How does a helical binder grip a site made largely of loops, where hydrophobic side chains sit among glycines, prolines and exposed backbone? It has to cover the greasy groups without stranding the polar ones. Here the target is a CHRD domain-containing protein from Hymenobacter, and an 89-residue minibinder meets it with helices 1 and 3.

Target sequence: MLKKLASGFLFLLSLATFSACDQFDLNDLRKKAPPSLPEISLSARLTGSQLVPAGTGGLGSFTATYNQQTNVLAYTVAFNTSLAGAISVQELHLHRGAAGTVGPIAYTLPSTTNGTITLTKADEALLLDGSLYVDAETRFREGQPLVAVSRGAIMRQ

Starting binder: GEEEEEEEEEAEAEMRELIEMFMDLYDKYESMTPKEFSKYAKAQRKKIKKTKNEDVRDVAMSIFNPIVYQIREERGGGEEEEEEEEEEQ

Predicted structure:
Amino acid sequence: MLKKLASGFLFLLSLATFSACDQFDLNDLRKKAPPSLPEISLSARLTGSQLVPAGTGGLGSFTATYNQQTNVLAYTVAFNTSLAGAISVQELHLHRGAAGTVGPIAYTLPSTTNGTITLTKADEALLLDGSLYVDAETRFREGQPLVAVSRGAIMRQ
Amino acid sequence: GEEEEEEEEEAEAEMRELIEMFMDLYDKYESMTPKEFSKYAKAQRKKIKKTKNEDVRDVAMSIFNPIVYQIREERGGGEEEEEEEEEEQ
Repeated sequence: MLKKLASGFLFLLSLATFSACDQFDLNDLRKKAPPSLPEISLSARLTGSQLVPAGTGGLGSFTATYNQQTNVLAYTVAFNTSLAGAISVQELHLHRGAAGTVGPIAYTLPSTTNGTITLTKADEALLLDGSLYVDAETRFREGQPLVAVSRGAIMRQ
Repeated sequence: GEEEEEEEEEAEAEMRELIEMFMDLYDKYESMTPKEFSKYAKAQRKKIKKTKNEDVRDVAMSIFNPIVYQIREERGGGEEEEEEEEEEQ
């Protein structure tokens, strides 16, 4: 008499366990992190109108990508070819500062054409806020001072 | 092509002549009184304004103005600095 009741109970128990297993995989899919954050595109027009005191000419452009995971800014500078051959840009700097001010140097760029720098967290915030600018500097003759010849506020594209 | 290359070469040559002016400005200003320097700077500005290529003229002016500003700062240009700062509003 007792053996017949046990068989029906075991069959019903098998069906309940199958349904429970399928529902727990959804959380694993949600926990998969997406790939790293996309890089941020930035640019600046290198102009005389952004210098202090202001001029009216342009000299080139600065373009960059910023990696928020590595804190690396990768940049490329292009100068107007008709004028760039006459002006020997010797240094590029990133400065901390608003438009119309001359702010302190934050970074000296390793190359006047392309390169990378690594930002601090504080300077990342300034970059993304539009509070960093780039300038280009030259010395016309040995023994003369460096002169900023163009400047551009760095803006997200 | 060939026409664009000639225009670029001419613009570079004009810019080099103006760069020589900037070199001369740095060489000469110490031998001038502030009044002589102001007169000299006005004459050089007129030369820049006569440059044929508009891009060369604009870039050269953008370089010239900071040079003049720096020289005035070196010579005690506090009064001129105050006047210029009022215009920046």

All structures and binding outcomes here are computed predictions, and none has been measured. Each mutant is made from the best binder so far, called the incumbent.

## Mutant 1: L18A

Does L18A hold the target more firmly than the starting design? No, about as firmly, by prediction. Neither side chain at this helix 1 position makes steady target contact. Contacts elsewhere shift to little net effect, and the starting design stays.

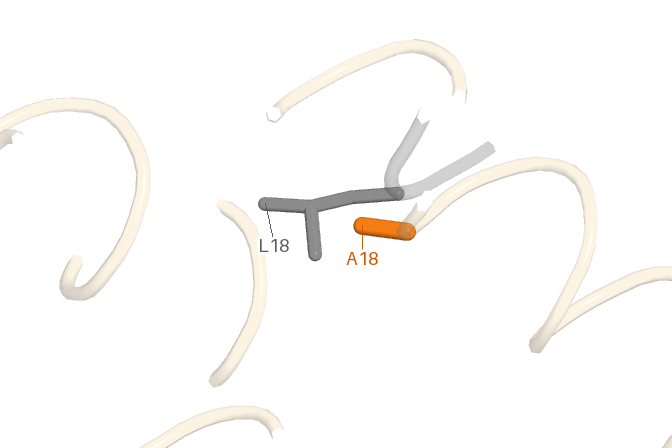
L18A, with the old side chain gray and the new orange; target residues, blue in other close-ups, are too distant to appear. Only one of the repeated predictions is pictured each time, with dashes for its possible hydrogen bonds; a bond that most other predictions lack is treated as absent in the text.

## Mutant 2: E8Q

What does E8Q do to binding? Predicted binding is essentially unaltered, so E8 stays. Acid and amide both rest against target S82, suggesting that this helix 1 contact needs no charge.

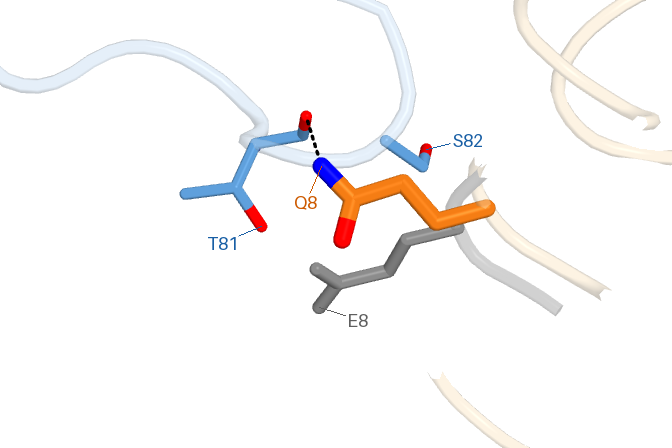
E8Q beside target T81 and S82.

## Mutant 3: Y26F

Does Y26F make a better or a worse binder? A far worse one, by prediction, and it is dropped. Binder Y26 in helix 1 lies against target Q144, P145 and V147. Phenylalanine lacks only the hydroxyl, which implies that this group matters, but the mutant cannot be placed reliably enough to show why.

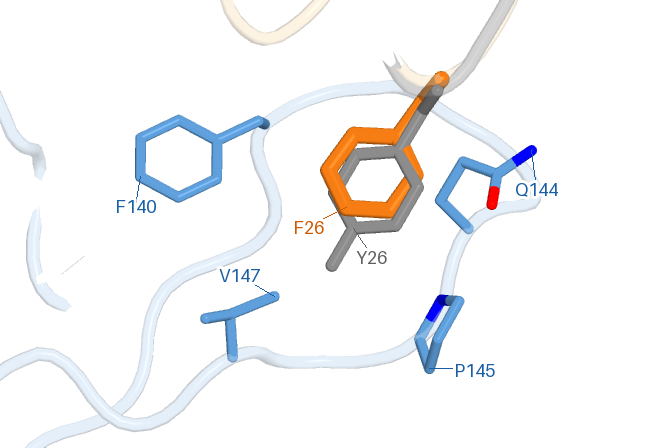
Y26F with target F140, Q144, P145 and V147.

## Mutant 4: F22Y/E74R

Would you expect F22Y/E74R to destabilise the complex? No, it is predicted to be stabilised, and this mutant becomes the incumbent. In helix 1, Y22 meets target F140 as phenylalanine does. In helix 3, R74 reaches target P145, where glutamate has no steady partner. Binder I63 gains target I87, and binder Q70 gains target P145 and a hydrogen bond to the L146 backbone, while contacts with target V147 and G57 lapse. Neither mutation can be credited alone.

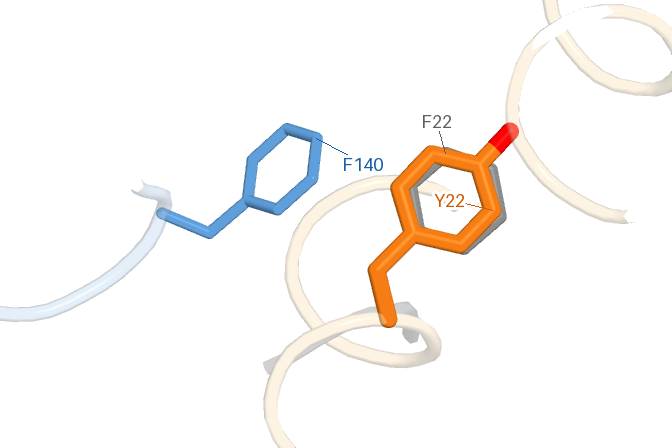
F22Y beside target F140.

## Mutant 5: R16K

R16K: keep or toss? Either, as predicted binding hardly moves; R16 stays. Arginine in helix 1 rests on target A86, which lysine only grazes. Binder D58 meanwhile gains a backbone hydrogen bond with target T56.

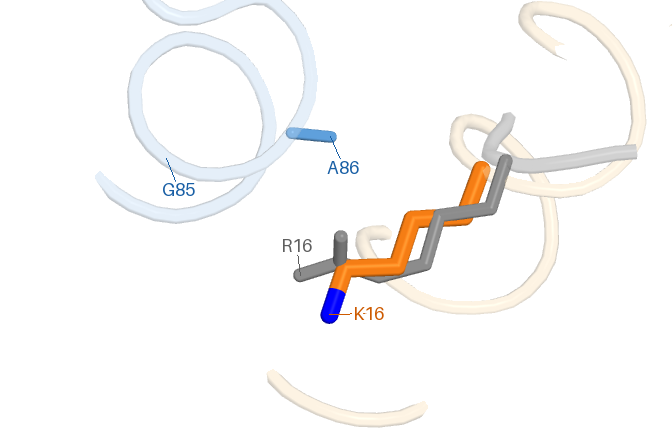
R16K near target G85 and A86.

## Mutant 6: P66Q

Does P66Q leave the target bound more firmly? Yes, by prediction, and it is carried forward. Proline in helix 3 only brushes the target, whereas glutamine lies against target L51 and hydrogen-bonds to the backbone of V52 and P53. The backbone bond between binder D58 and target T56 also appears. Fuller contact with the loop may help, as may removing a proline from a helix.

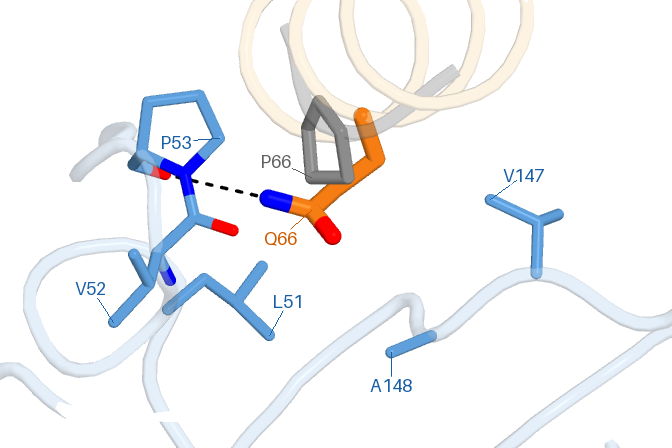
P66Q with target L51, V52, P53, V147 and A148.

## Mutant 7: V59N

What is the binding consequence of V59N? Little predicted change, so V59 stays. Asparagine in helix 3 keeps valine's contact with target L83, adds G57 and hydrogen-bonds to the G58 backbone. The new bond may merely repay the cost of taking an amide out of water.

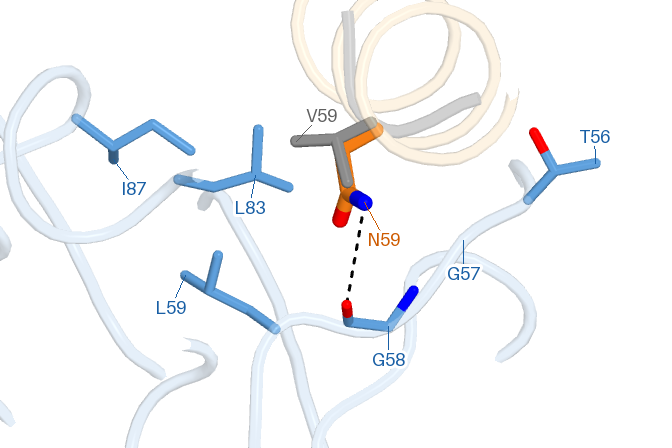
V59N among target G57, G58, L83 and I87.

## Mutant 8: I63F/Q66E

Is the binder better or worse with I63F/Q66E? Far worse, by prediction, and both helix 3 mutations are dropped. F63 keeps isoleucine's contacts with target F140 and V149 and adds I87. E66 touches target V147 but loses L51 and the hydrogen bonds; unlike glutamine, a carboxylate cannot donate to backbone carbonyls. Binder M23 and Y26 also lose contacts. The ring's bulk, the new charge or both could be responsible.

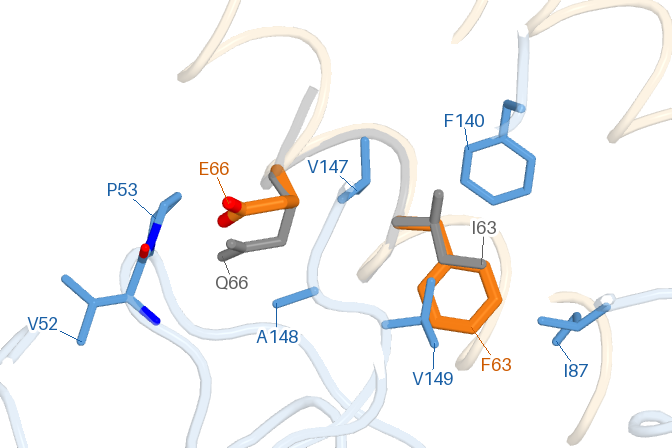
I63F/Q66E with target V52, P53, I87, F140, V147 and V149.

## Mutant 9: R16K/D58E

Would R16K/D58E destabilise the complex? No, predicted stability is about the same, and the incumbent stands. K16 meets target A86 as arginine does, and E58 in helix 3 preserves aspartate's packing and backbone hydrogen bond with target T56. Both swaps conserve charge.

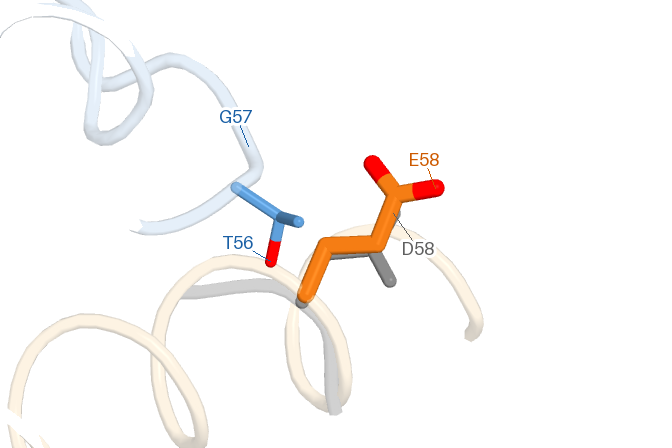
D58E beside target T56 and G57.

## Mutant 10: D27E/D58L

D27E/D58L: keep or toss? Either; predicted binding is comparable, and neither is adopted. E27 in helix 1 keeps the salt bridge to target R141 but loses the hydrogen bond to Q144. L58 retains the contacts with target T56, plausibly because a backbone bond needs no particular side chain.

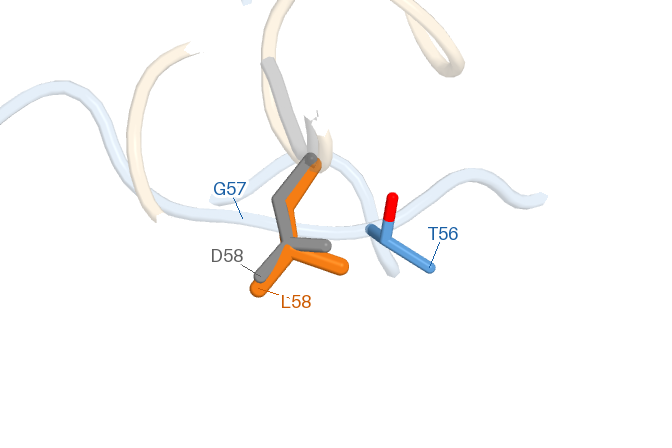
D58L beside target T56 and G57.

## Mutant 11: Q66V

Does Q66V hold the target more firmly than the incumbent? No, about as firmly in the prediction, so Q66 stays. Valine gives up the hydrogen bonds but keeps target L51 and adds V147. Hydrophobic packing can apparently substitute for the polar contacts.

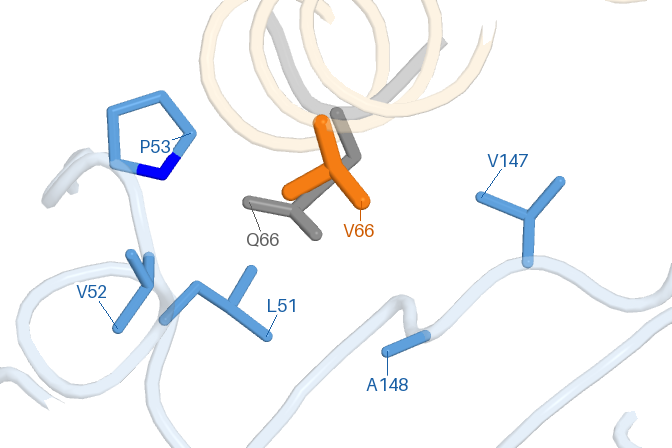
Q66V with target L51, V52, P53 and V147.

## Mutant 12: R74Y

How does R74Y affect binding? Predicted binding is much the same, and R74 stays. Both side chains lie against target P145. Binder M23 loses target F140 and Q144, and binder Y26 trades target P145 for R141, without evident net cost.

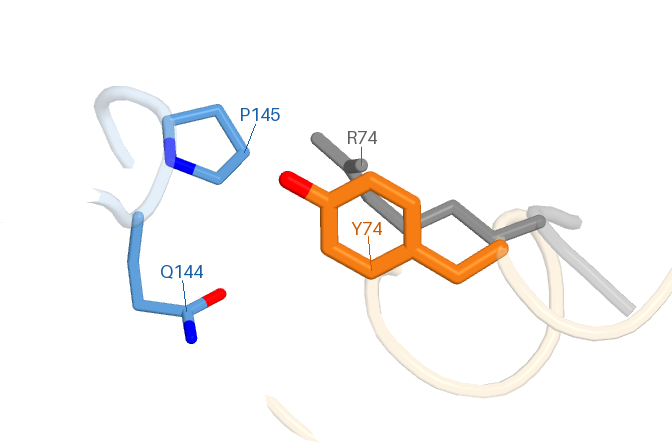
R74Y beside target Q144 and P145.

## Mutant 13: I63Y/Y69K

Does I63Y/Y69K give a better or a worse binder? A worse one, by prediction, so it is dropped. In helix 3, Y63 adds target I87 to F140 and V149, while K69 keeps target P53 and adds V52. Both mutants with a ring at binder position 63 fare poorly, suggesting crowding, though neither isolates it. Helix 1 loses the same contacts as in the harmless R74Y, so those losses alone do not explain the result.

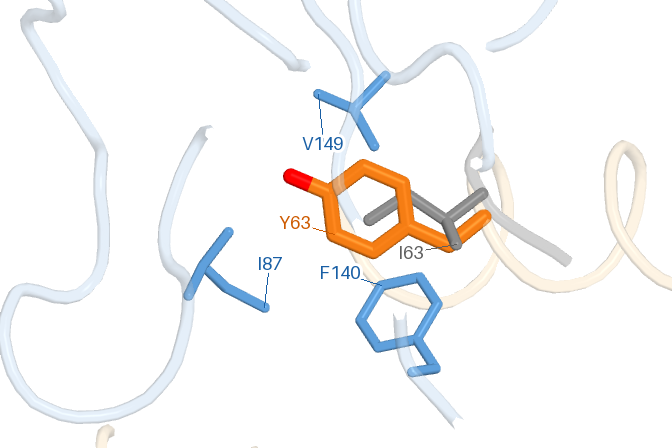
I63Y with target I87, F140 and V149.

## Mutant 14: Y26D

Would you expect Y26D to destabilise the complex? Yes, the predicted loss is large, and Y26 stays. Aspartate forms a salt bridge with target R141 but abandons the packing against Q144 and P145. Binder M23 and D27 also lose their hydrogen bonds to target Q144. An added charge pair seems a poor replacement for tyrosine's ring and hydroxyl.

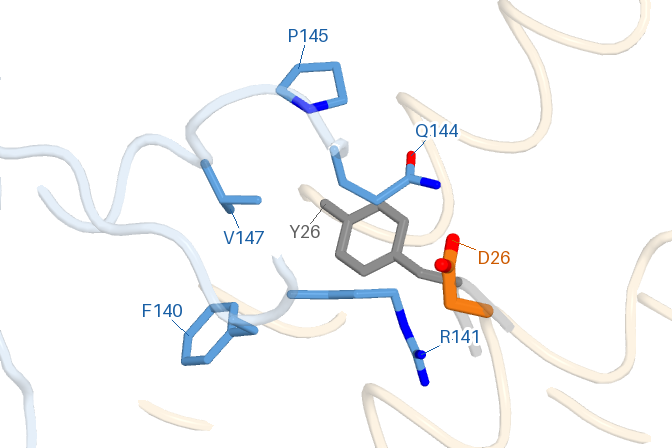
Y26D with target F140, R141, Q144 and P145.

## Mutant 15: I67V

I67V: keep or toss? Either, since predicted binding is similar; I67 stays. Isoleucine in helix 3 presses on target F140, while the shorter valine only skims F140 and V147. New contacts may compensate: binder Y26 meets target F140, and binder N65 hydrogen-bonds to the target A54 backbone.

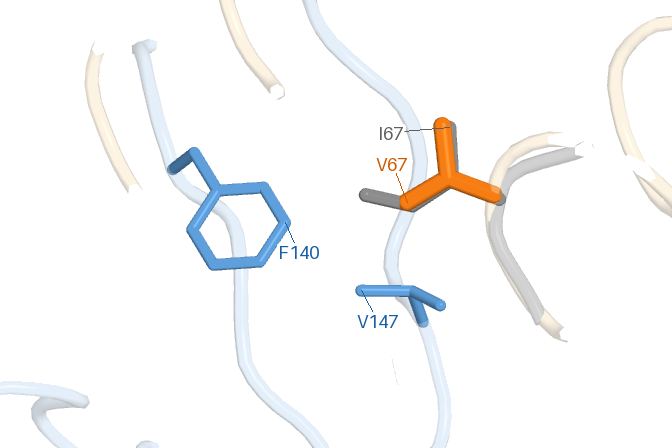
I67V near target F140 and V147.

## Mutant 16: D55E

Is the target bound more firmly with D55E? No, about as firmly by prediction, so D55 stays. Aspartate in helix 3 scarcely reaches target L83, whereas the longer glutamate rests on it and hydrogen-bonds to target S82. The added contacts bring no evident benefit.

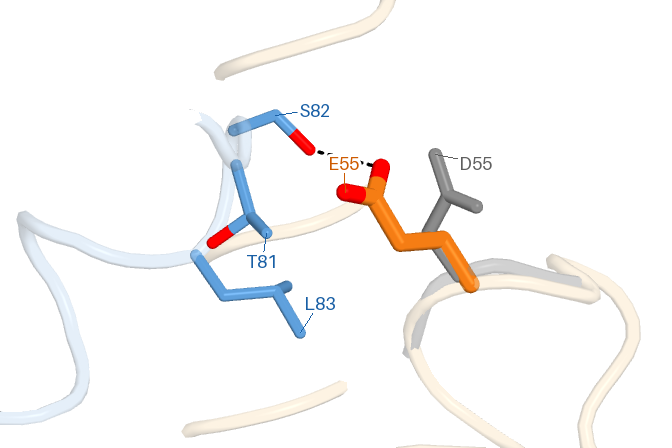
D55E with target T81, S82 and L83.

## Mutant 17: M23Q

What does M23Q do to binding? Predicted binding is enhanced, making this the incumbent. Methionine in helix 1 lies against target F140 and R141, with a backbone hydrogen bond to Q144. Glutamine keeps R141 and instead bonds to the F140 backbone, so an amide may suit this polar loop edge better. Nearby, binder R74 replaces binder D27 in bonding to target Q144, and binder Y26 shifts from target P145 to R141.

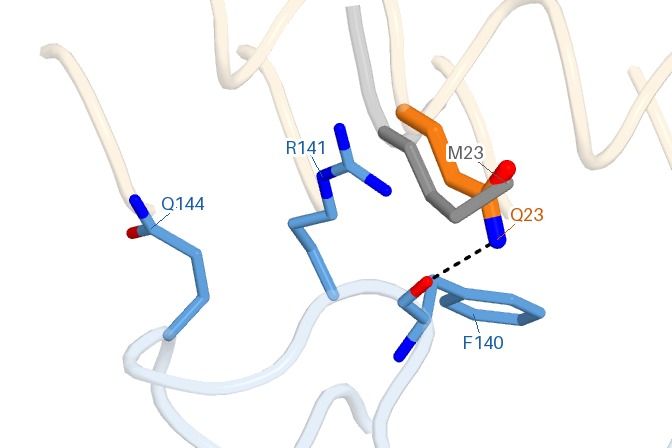
M23Q with target F140, R141 and Q144.

## Mutant 18: E30P

Is the binder better or worse with E30P? Neither; predicted binding is comparable, and E30 stays. Neither residue makes steady target contact from this helix 1 position, which may be why even proline is tolerated.

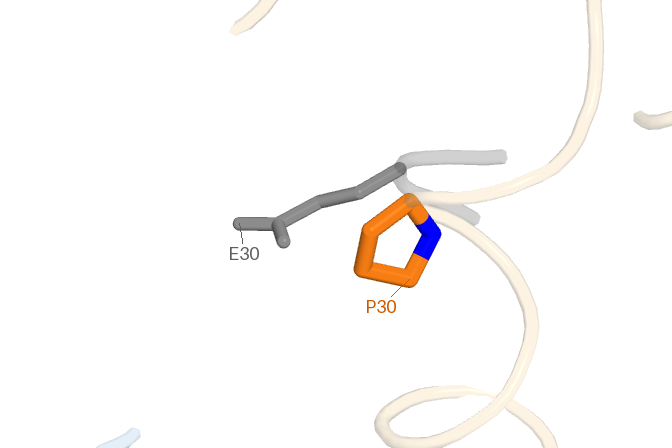
E30P, with no target residue close enough to draw.

## What the target wants

The best design carries F22Y/M23Q/P66Q/E74R and is predicted to bind far better than the start, with a confidently modelled interface.

Final binder: GEEEEEEEEEAEAEMRELIEMYQDLYDKYESMTPKEFSKYAKAQRKKIKKTKNEDVRDVAMSIFNQIVYQIRERRGGGEEEEEEEEEEQ

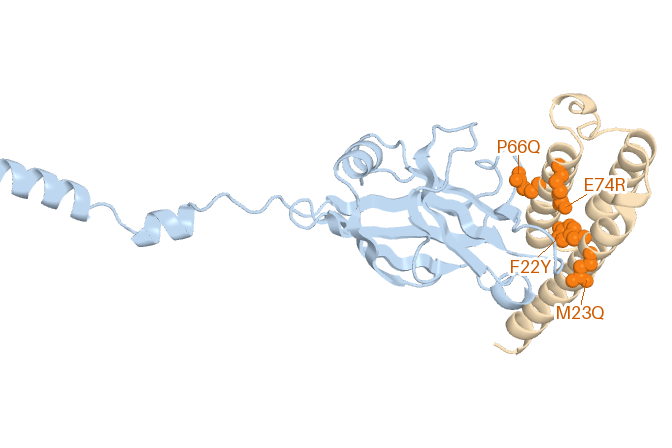
The final complex, with the target pale blue, the binder pale orange and the mutated side chains as orange spheres.

The predictions favor a hydrophobic centre, with binder M15, I19, V56, V59, I63 and I67 and the ring of Y22 covering target L83, A86, I87, F140, V147 and V149. Around it, they favor tyrosine at binder position 26, glutamine at 23 to meet the target backbone, and glutamine or valine at 66 to reach target L51. Either acid at binder position 27 pairs with target R141, and binder Y22 and R74 are favored together, with tyrosine also serving at 74.

They disfavor phenylalanine or aspartate at binder position 26. Rings at 63 and glutamate at 66 are also suspect, though seen only in double mutants. Extra contacts at 55 and 59 bring no predicted gain, so a new hydrogen bond alone is no reason to expect tighter binding.